The target is a SnoaL-like domain-containing protein.

Target sequence: MVQPHPWIEGYVRAWNSNDPDDIAALFTENAVYYTEPYSSPWQGRDDIVREWLGRQDKPGEATFEWHPVCVTEDVSVIQGVTTYPDKTYSNLWVIRFAPDGRCREFTEWWMRHDAK

Starting binder: SSSSSSEIKEEQIKRLLDILVEFMRHVRDLAAEAADDDDDDEDAREIRIQLQQALYLFEILYEILSKSPNFSDEQKDRILSRLYEMFREIFDDN

This is the structural model for those sequences.
């Protein structure tokens, strides 16, 4: 069973570092990243790194708190809250793992707490 | 032995169900507010996005239940039937 905790720690580390190697370490070579369900995904690790860097947050700009909702052998569903200085989001992540603990498919969505 | 298959706890399924129900209630609230007003395309897009998110979470729940070795077919059917009933109650007009 792949536990989500080490992977999410790595995600938060990459979020704050924006180091391409930190980002790449999270994903399999052919991973897909959906920025919302049923969207056109970022396809492949190289595209994920490129798109992430094009949309990166400043180090420390956001804080992220989370808890597991459901953990299966290779799929984790987690809920999170991302807090910026002047806006807050609820997140839901569905993480599909490869056997080696890297993500092969990531789906997120962002639910802004009340506009304003 | 640690070779036993991972078991999904009923509590984890309940957490997924609770989240899905909250998404569907939010969708109903948005739809009810937009029903009187045909001139706001932004509301329609938000409703559609929220419905897609709820549908995706339902598919994840269905997948997890289908792969769970510790739930019988009767238990799976009861969970899914209850979920369907909850959706109907949320979207029924009164």
């Amino acid at each position: 069973m792949v536990q989500p905790h080490p992977w999410i720690e790595g995600y938060v580390r990459a979020w704050n570092s924006n180091d391409p190697d930190d980002i790449a370490a999270l994903f399999t070579e052919n991973a897909v990243y959906y920025t919302e369900p049923y969207s056109s995904p970022w396809q492949g690790r190289d595209d994920i790194v490129r798109e992430w860097l094009g949309r990166q947050d400043k180090p420390g700009e956001a804080t992220f708190e989370w808890h597991p909702v459901c953990v299966t052998e290779d799929v984790s569903v987690i809920q999170g809250v991302t807090t910026y200085p002047d806006k807050t989001y609820s997140n839901l992540w569905v993480i599909r793992f490869a056997p080696d603990g890297r993500c092969r498919e990531f789906t997120e969505w962002w639910m802004r707490h009340d506009a304003k | 032995s640690s070779s036993s298959s991972s078991e999904i706890k009923e509590e984890q399924i309940k957490r997924l169900l609770d989240i899905l129900v909250e998404f569907m209630r939010h969708v109903r609230d948005l739809a009810a507010e937009a029903a009187d007003d045909d001139d706001d395309d932004e509301d329609a897009r938000e409703i559609r996005i929220q419905l897609q998110q709820a549908l995706y979470l339902f598919e994840i729940l269905y997948e997890i239940l289908s792969k769970s070795p510790n739930f019988s077919d009767e238990q799976k059917d009861r969970i899914l039937s209850r979920l369907y009933e909850m959706f109907r109650e949320i979207f029924d007009d009164n």

Every structure and outcome here is a model's prediction, computed rather than measured.

## Round 1: I8M/Q52S/Y56F

What does I8M/Q52S/Y56F do to the starting binder? Predicted affinity decreases sharply. In the binder's opening loop, Met8 loses the contact Ile8 makes with target Thr72. On helix 2, Ser52 only grazes target Tyr38, against which Gln52 rests, and Phe56 keeps the tyrosine's packing but lacks the hydroxyl that hydrogen bonds to target Thr107. Any of these losses could contribute.

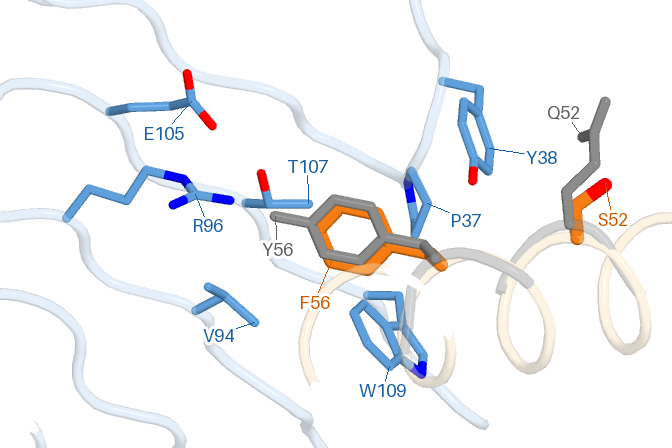
Y56F and Q52S near target Pro37, Tyr38 and Thr107, with old side chains gray, new ones orange and target residues blue. In every panel, a dashed line is a polar contact in that particular model; some don't hold up in repeat predictions, and the text doesn't count them.

## Round 2: I19V/E59P/I60M

How does I19V/E59P/I60M fare? It is far less likely to bind, by the model, which cannot place it reliably. In the starting binder, Ile19 on helix 1 lies against target Val69, Gln79 and Leu92, while on helix 2 Glu59 hydrogen bonds to target Tyr38 and Ile60 meets target Val94. Proline disrupts helices, making it a plausible culprit, though it is not tested alone.

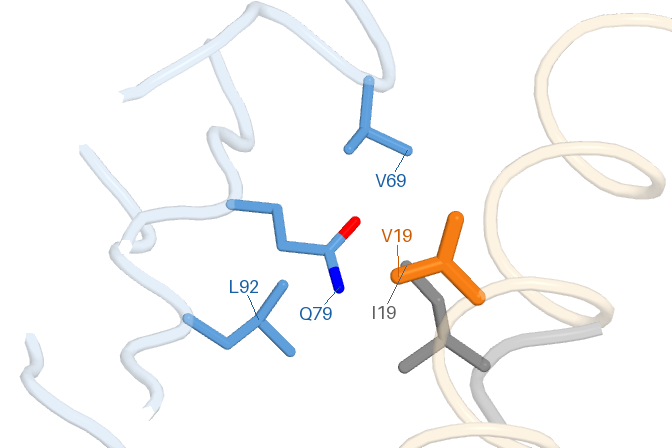
I19V beside target Val69, Gln79 and Leu92.

## Round 3: L16N

And L16N, on helix 1? It is predicted to be very harmful, leaving no dependable bound structure. Binder Leu16 nestles among Val69, Cys70 and Val77 on the target's strands. Asparagine is similar in size, but its polar amide probably finds little in this hydrophobic patch to replace the water it gives up.

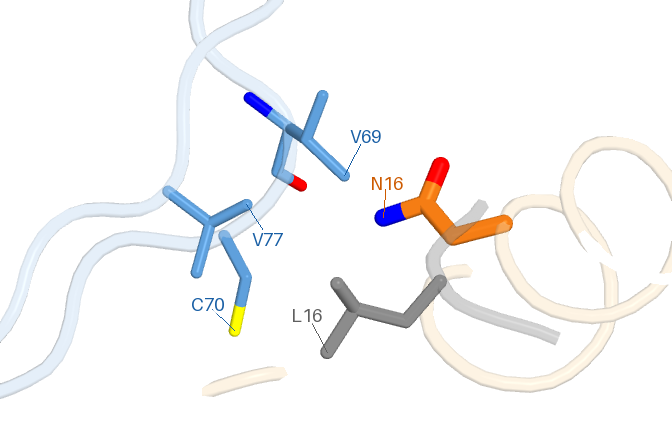
L16N, laid onto the earlier design's pose, with target Val69, Cys70 and Val77.

## Round 4: I19L/F23M/E63D

What should we expect of I19L/F23M/E63D? It underperforms the starting binder in silico. On helix 1, Leu19 loses target Val69, and Met23 keeps target Trp109 but misses Leu92 and Met111, which the phenylalanine reaches. Binder Tyr56 also loses target Trp109. Asp63 preserves the salt bridge to target Arg96, so thinner packing is the likelier explanation.

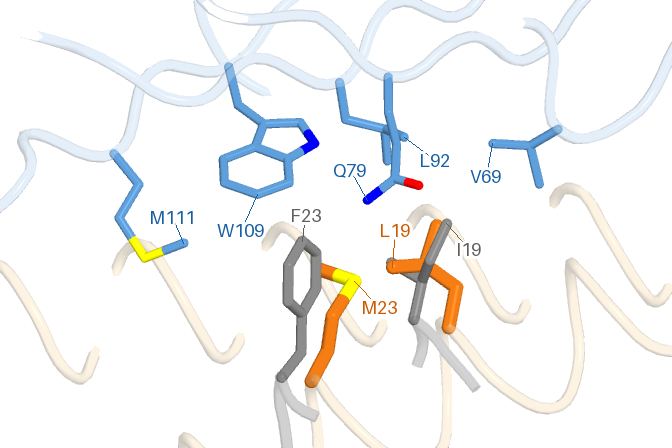
I19L and F23M against target Val69, Leu92, Trp109 and Met111.

## Round 5: E63V

What happens with E63V alone? Predicted affinity decreases steeply, and the binder's placement becomes uncertain. Valine cannot form the salt bridge that joins Glu63, on helix 2, to target Arg96. This suggests that the arginine needs an acidic partner.

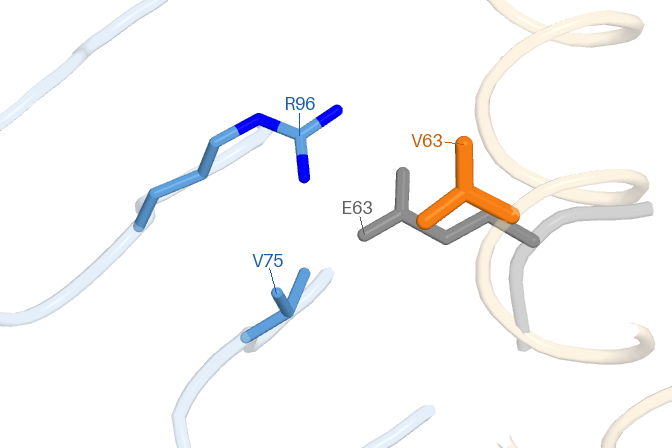
E63V near target Val75 and Arg96.

## Round 6: Y56V/E59K/I60W

How does the model respond to Y56V/E59K/I60W, all on helix 2? It predicts much weaker binding and settles on no trustworthy arrangement. Val56 removes a ring that contacts target Pro37, Tyr38, Val94, Thr107 and Trp109. Lys59 reverses a charge beside target Tyr38, and Trp60 may crowd target Val94. Their effects cannot be separated.

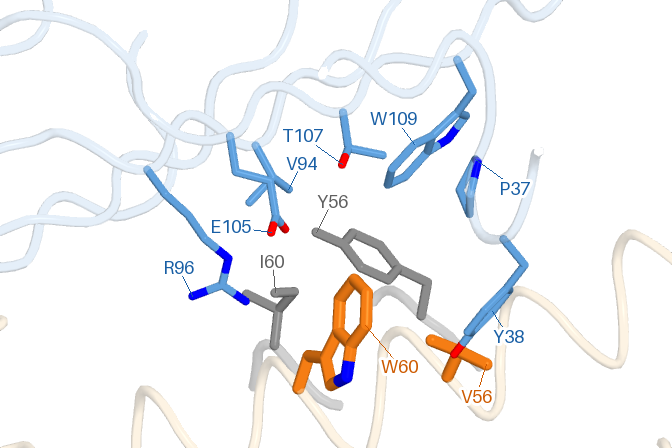
Y56V and I60W, laid onto the earlier design's pose, with target Tyr38, Val94 and Trp109.

## Round 7: S6P

Does S6P matter? It is predicted to be harmless but no help, so the starting binder remains the running best. Binder Ser6 only brushes target Met1 and Glu73, and Pro6 brushes just Met1. A loop at the edge of the site probably accommodates proline more easily than a helix would.

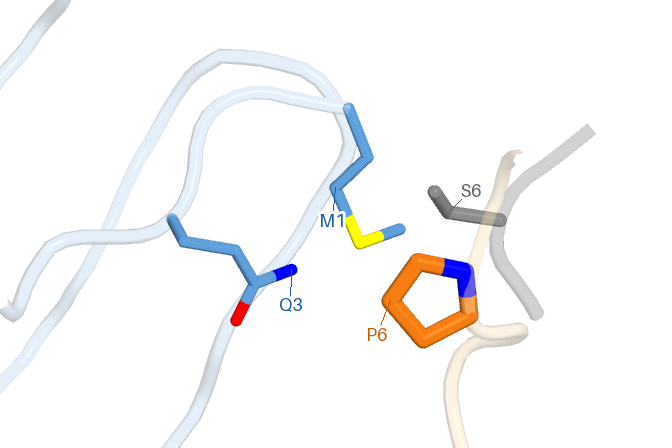
S6P, with the old binder laid onto the new pose, near target Met1 and Gln3.

## Round 8: I8T/I49T/Y56M

Where does I8T/I49T/Y56M take us? The design is much less likely to bind, by the model, and has no reliable docked position. Threonine puts a smaller, more polar side chain at binder position 8, against target Thr72, and at 49, which scarcely reaches target Glu36. Met56 trades a flat ring for a flexible chain. That may cost the most, given how widely Tyr56 packs, but the trio cannot show it.

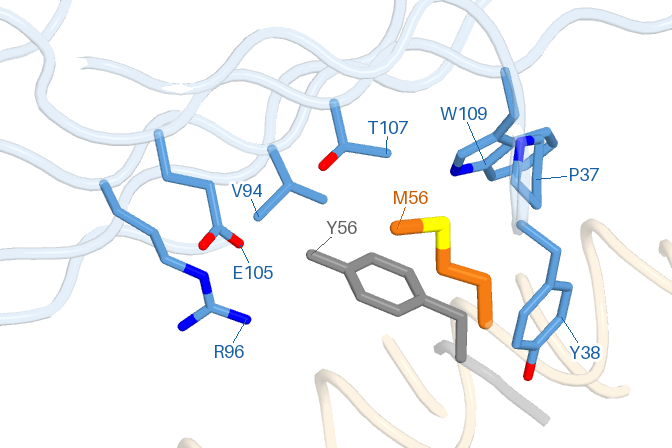
Y56M among target Pro37, Tyr38, Val94, Thr107 and Trp109.

## Round 9: Y56A

What about Y56A by itself? It is predicted to weaken binding greatly, and no convincing complex emerges. Alanine's methyl group cannot span the space between the target's Pro37 and Tyr38 loop and its strand residues Val94, Thr107 and Trp109. With the mutation isolated, we can infer that the large side chain at binder position 56 is an anchor.

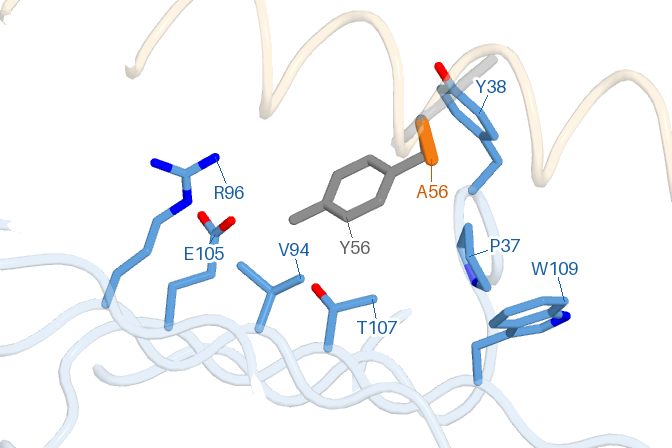
Y56A facing target Pro37, Tyr38, Val94, Thr107 and Trp109.

## Round 10: Q12E

Would Q12E, on helix 1, make a difference? Predicted affinity is about unchanged, and the mutation is not kept. Like the glutamine, Glu12 rests on target Cys70 and hydrogen bonds to the backbone of target Val71. Reach seems to matter more here than charge.

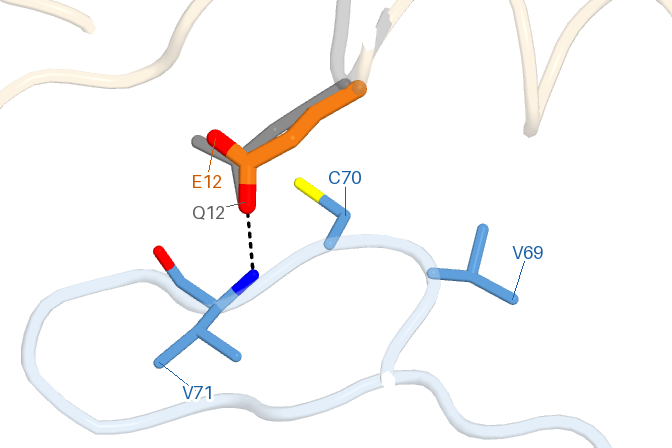
Q12E alongside target Val69, Cys70 and Val71.

## Round 11: L55I

What comes of L55I, on helix 2? It performs about level with the running best in silico and is left behind. Ile55 only skims target Tyr38, on which Leu55 leans, and binder Ile19 loses target Leu92. Neither contact appears essential.

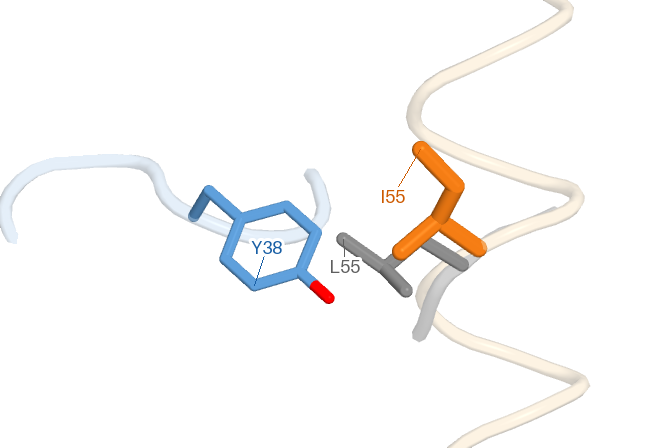
L55I next to target Tyr38.

## Round 12: Q52N

And Q52N, a turn earlier on that helix? It is predicted to strengthen binding, and this design becomes the running best. The shorter amide still lies against target Tyr38, and binder Glu59 now packs against that ring too. Meanwhile binder Phe23 loses target Met111, and binder Tyr56 loses target Trp109. A closer fit around Tyr38 may outweigh those losses, though the contacts alone do not settle it.

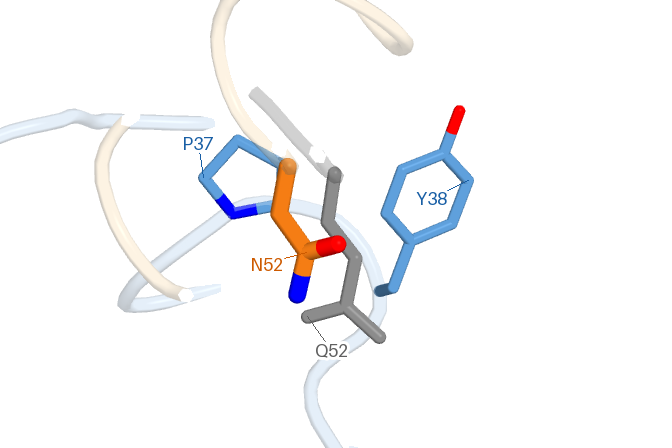
Q52N beside target Pro37 and Tyr38.

## Round 13: E33R/L55F/I60M

With Asn52 in place, what does E33R/L55F/I60M do? It is predicted to be very harmful, with the bound arrangement left in doubt. Binder Glu33, on helix 1, has no lasting target contact, so suspicion falls more on the bulkier Phe55 near target Tyr38 and on Met60 near target Val94. I60M also appears in round 2's large drop, but there too it has company.

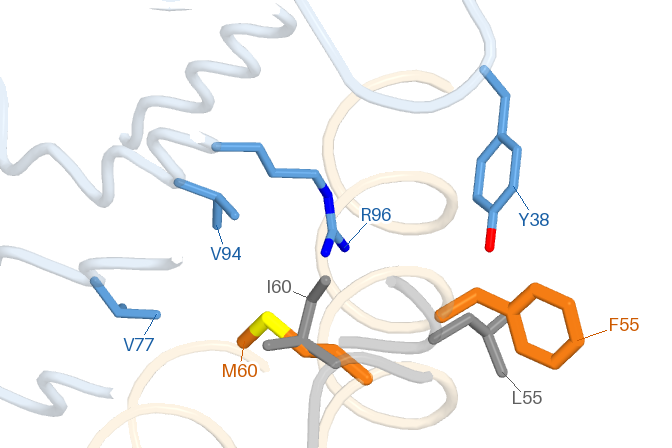
I60M and L55F with target Tyr38, Val77, Val94 and Arg96.

## Round 14: Q12N

How does Q12N compare with the running best? It underperforms in silico. Binder Asn12 still touches target Cys70, but its hydrogen bond moves from the backbone of target Val71 to that of Val69, and binder Ile8 picks up Cys70. Since the equally long glutamine and glutamate both reach Val71, side-chain length probably explains the difference.

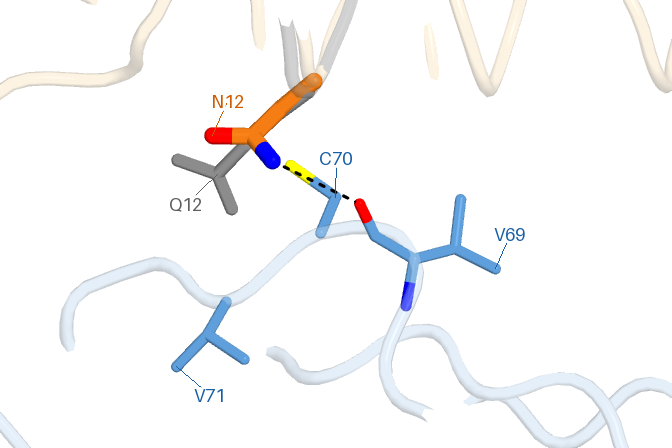
Q12N alongside target Val69, Cys70 and Val71.

## Round 15: I19V/Q53R/Y56F

What would you guess for I19V/Q53R/Y56F? Predicted affinity increases, and all three mutations join Asn52 in the running best. On helix 2, Arg53 keeps the glutamine's contacts with target Pro37 and Trp109 and adds a salt bridge to target Glu36. Phe56 gives up the hydrogen bond to target Thr107, retains a backbone hydrogen bond to Tyr38 and regains Trp109. The smaller Val19 touches only target Val69.

Elsewhere, binder Arg15 gains a hydrogen bond to the backbone of target Val69, binder Phe23 recovers target Met111, and binder Leu57 shifts from target Leu92 to Trp109. The salt bridge is an attractive explanation, but no variant isolates it. Notice that Y56F and I19V both belong to earlier losing combinations: a group's result need not describe each member.

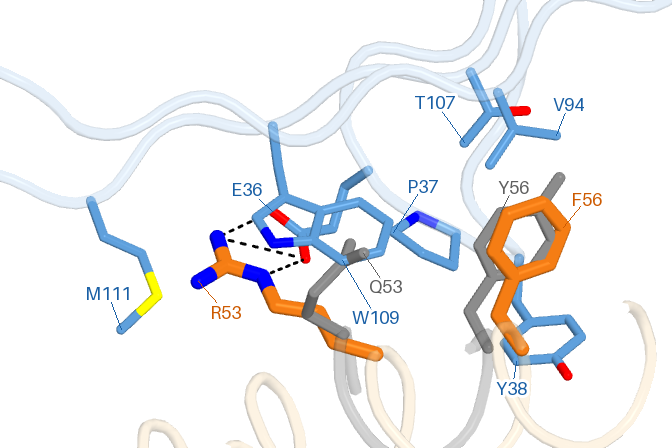
Y56F and Q53R with target Glu36, Pro37, Tyr38 and Trp109.

## Round 16: I64T

Does I64T, on helix 2, shift the balance? The model finds it about as likely to bind, and Ile64 stays. Thr64 keeps target Thr72 but loses Cys70, which suggests that this contact contributes little.

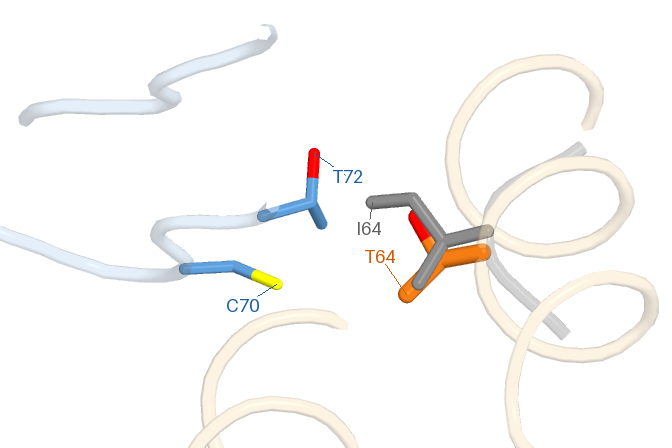
I64T near target Cys70 and Thr72.

## Round 17: L57H

What is the effect of L57H, also on helix 2? It is predicted to weaken binding. His57 keeps target Trp109, adds packing with Leu92 and Val94, and hydrogen bonds to the Leu92 backbone. Binder Val19 and Phe23 gain contacts too. However, binder Arg53 loses its salt bridge to target Glu36, and Phe56 loses target Trp109. Those losses, or the cost of burying a polar ring, may outweigh the additions.

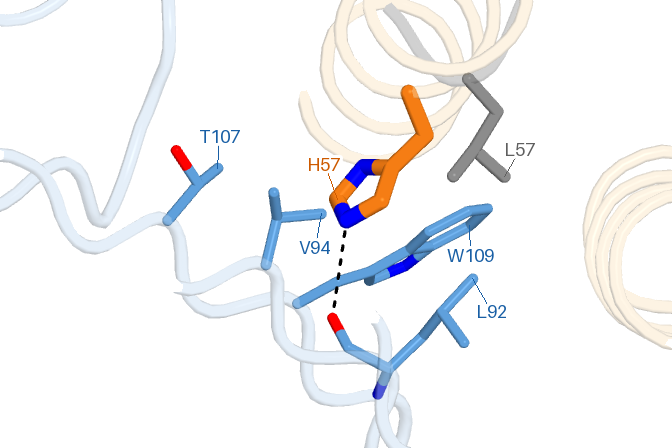
L57H among target Leu92, Val94, Thr107 and Trp109.

## Round 18: R15F

How does R15F, on helix 1, turn out? Predicted affinity decreases. Phe15 still lies against target Val69, but its side chain cannot donate arginine's hydrogen bond to that residue's backbone. A new contact between binder Leu55 and target Tyr38 apparently does not compensate.

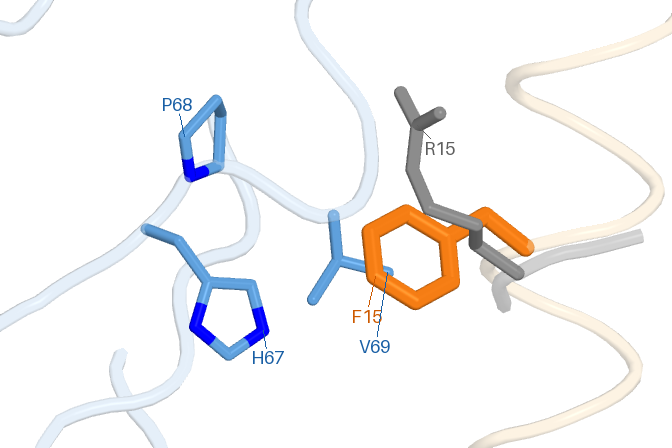
R15F beside target His67, Pro68 and Val69.

## What the target wants

The overall best design carries I19V/Q52N/Q53R/Y56F. It far outperforms the starting binder in silico, and its interface is predicted with confidence.

Final binder: SSSSSSEIKEEQIKRLLDVLVEFMRHVRDLAAEAADDDDDDEDAREIRIQLNRALFLFEILYEILSKSPNFSDEQKDRILSRLYEMFREIFDDN

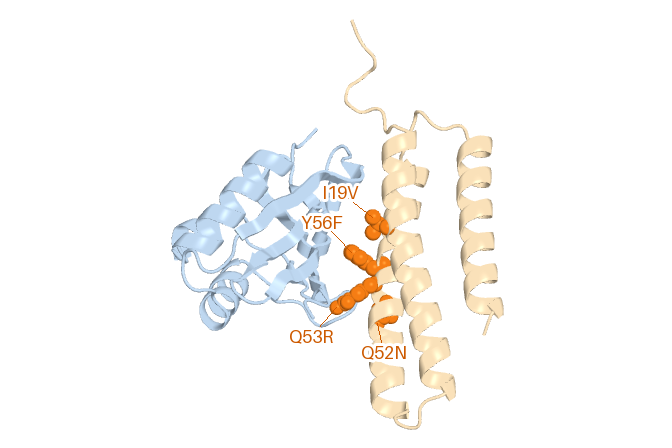
The final complex, with the target pale blue, the binder pale orange and side chains that differ from the start as orange spheres.

The predictions favor an aromatic anchor at binder position 56, between the target's Pro37 and Tyr38 loop and its strands; either tyrosine or phenylalanine can serve. They also favor hydrophobic Leu16 against target Val69, Cys70 and Val77, and leucine over histidine at 57. Binder Val19, Phe23 and Ile60 extend this nonpolar face, though those positions are varied only in combinations.

Around that core, the model prefers an acid at binder position 63 for target Arg96, and the short amide of Asn52 against target Tyr38. It favors side chains that can hydrogen bond to the target backbone at Val71 and Val69: glutamine or glutamate at binder position 12, and arginine at 15. Binder Arg53 opposite target Glu36 probably helps as well. Positions 6, 55 and 64 tolerate the single mutations tried.

The predictions argue against stripping away the ring at 56, putting polar groups at 16 or 57, removing the acid at 63, shortening residue 12, losing the hydrogen-bond donor at 15 and, less certainly, placing proline within helix 2.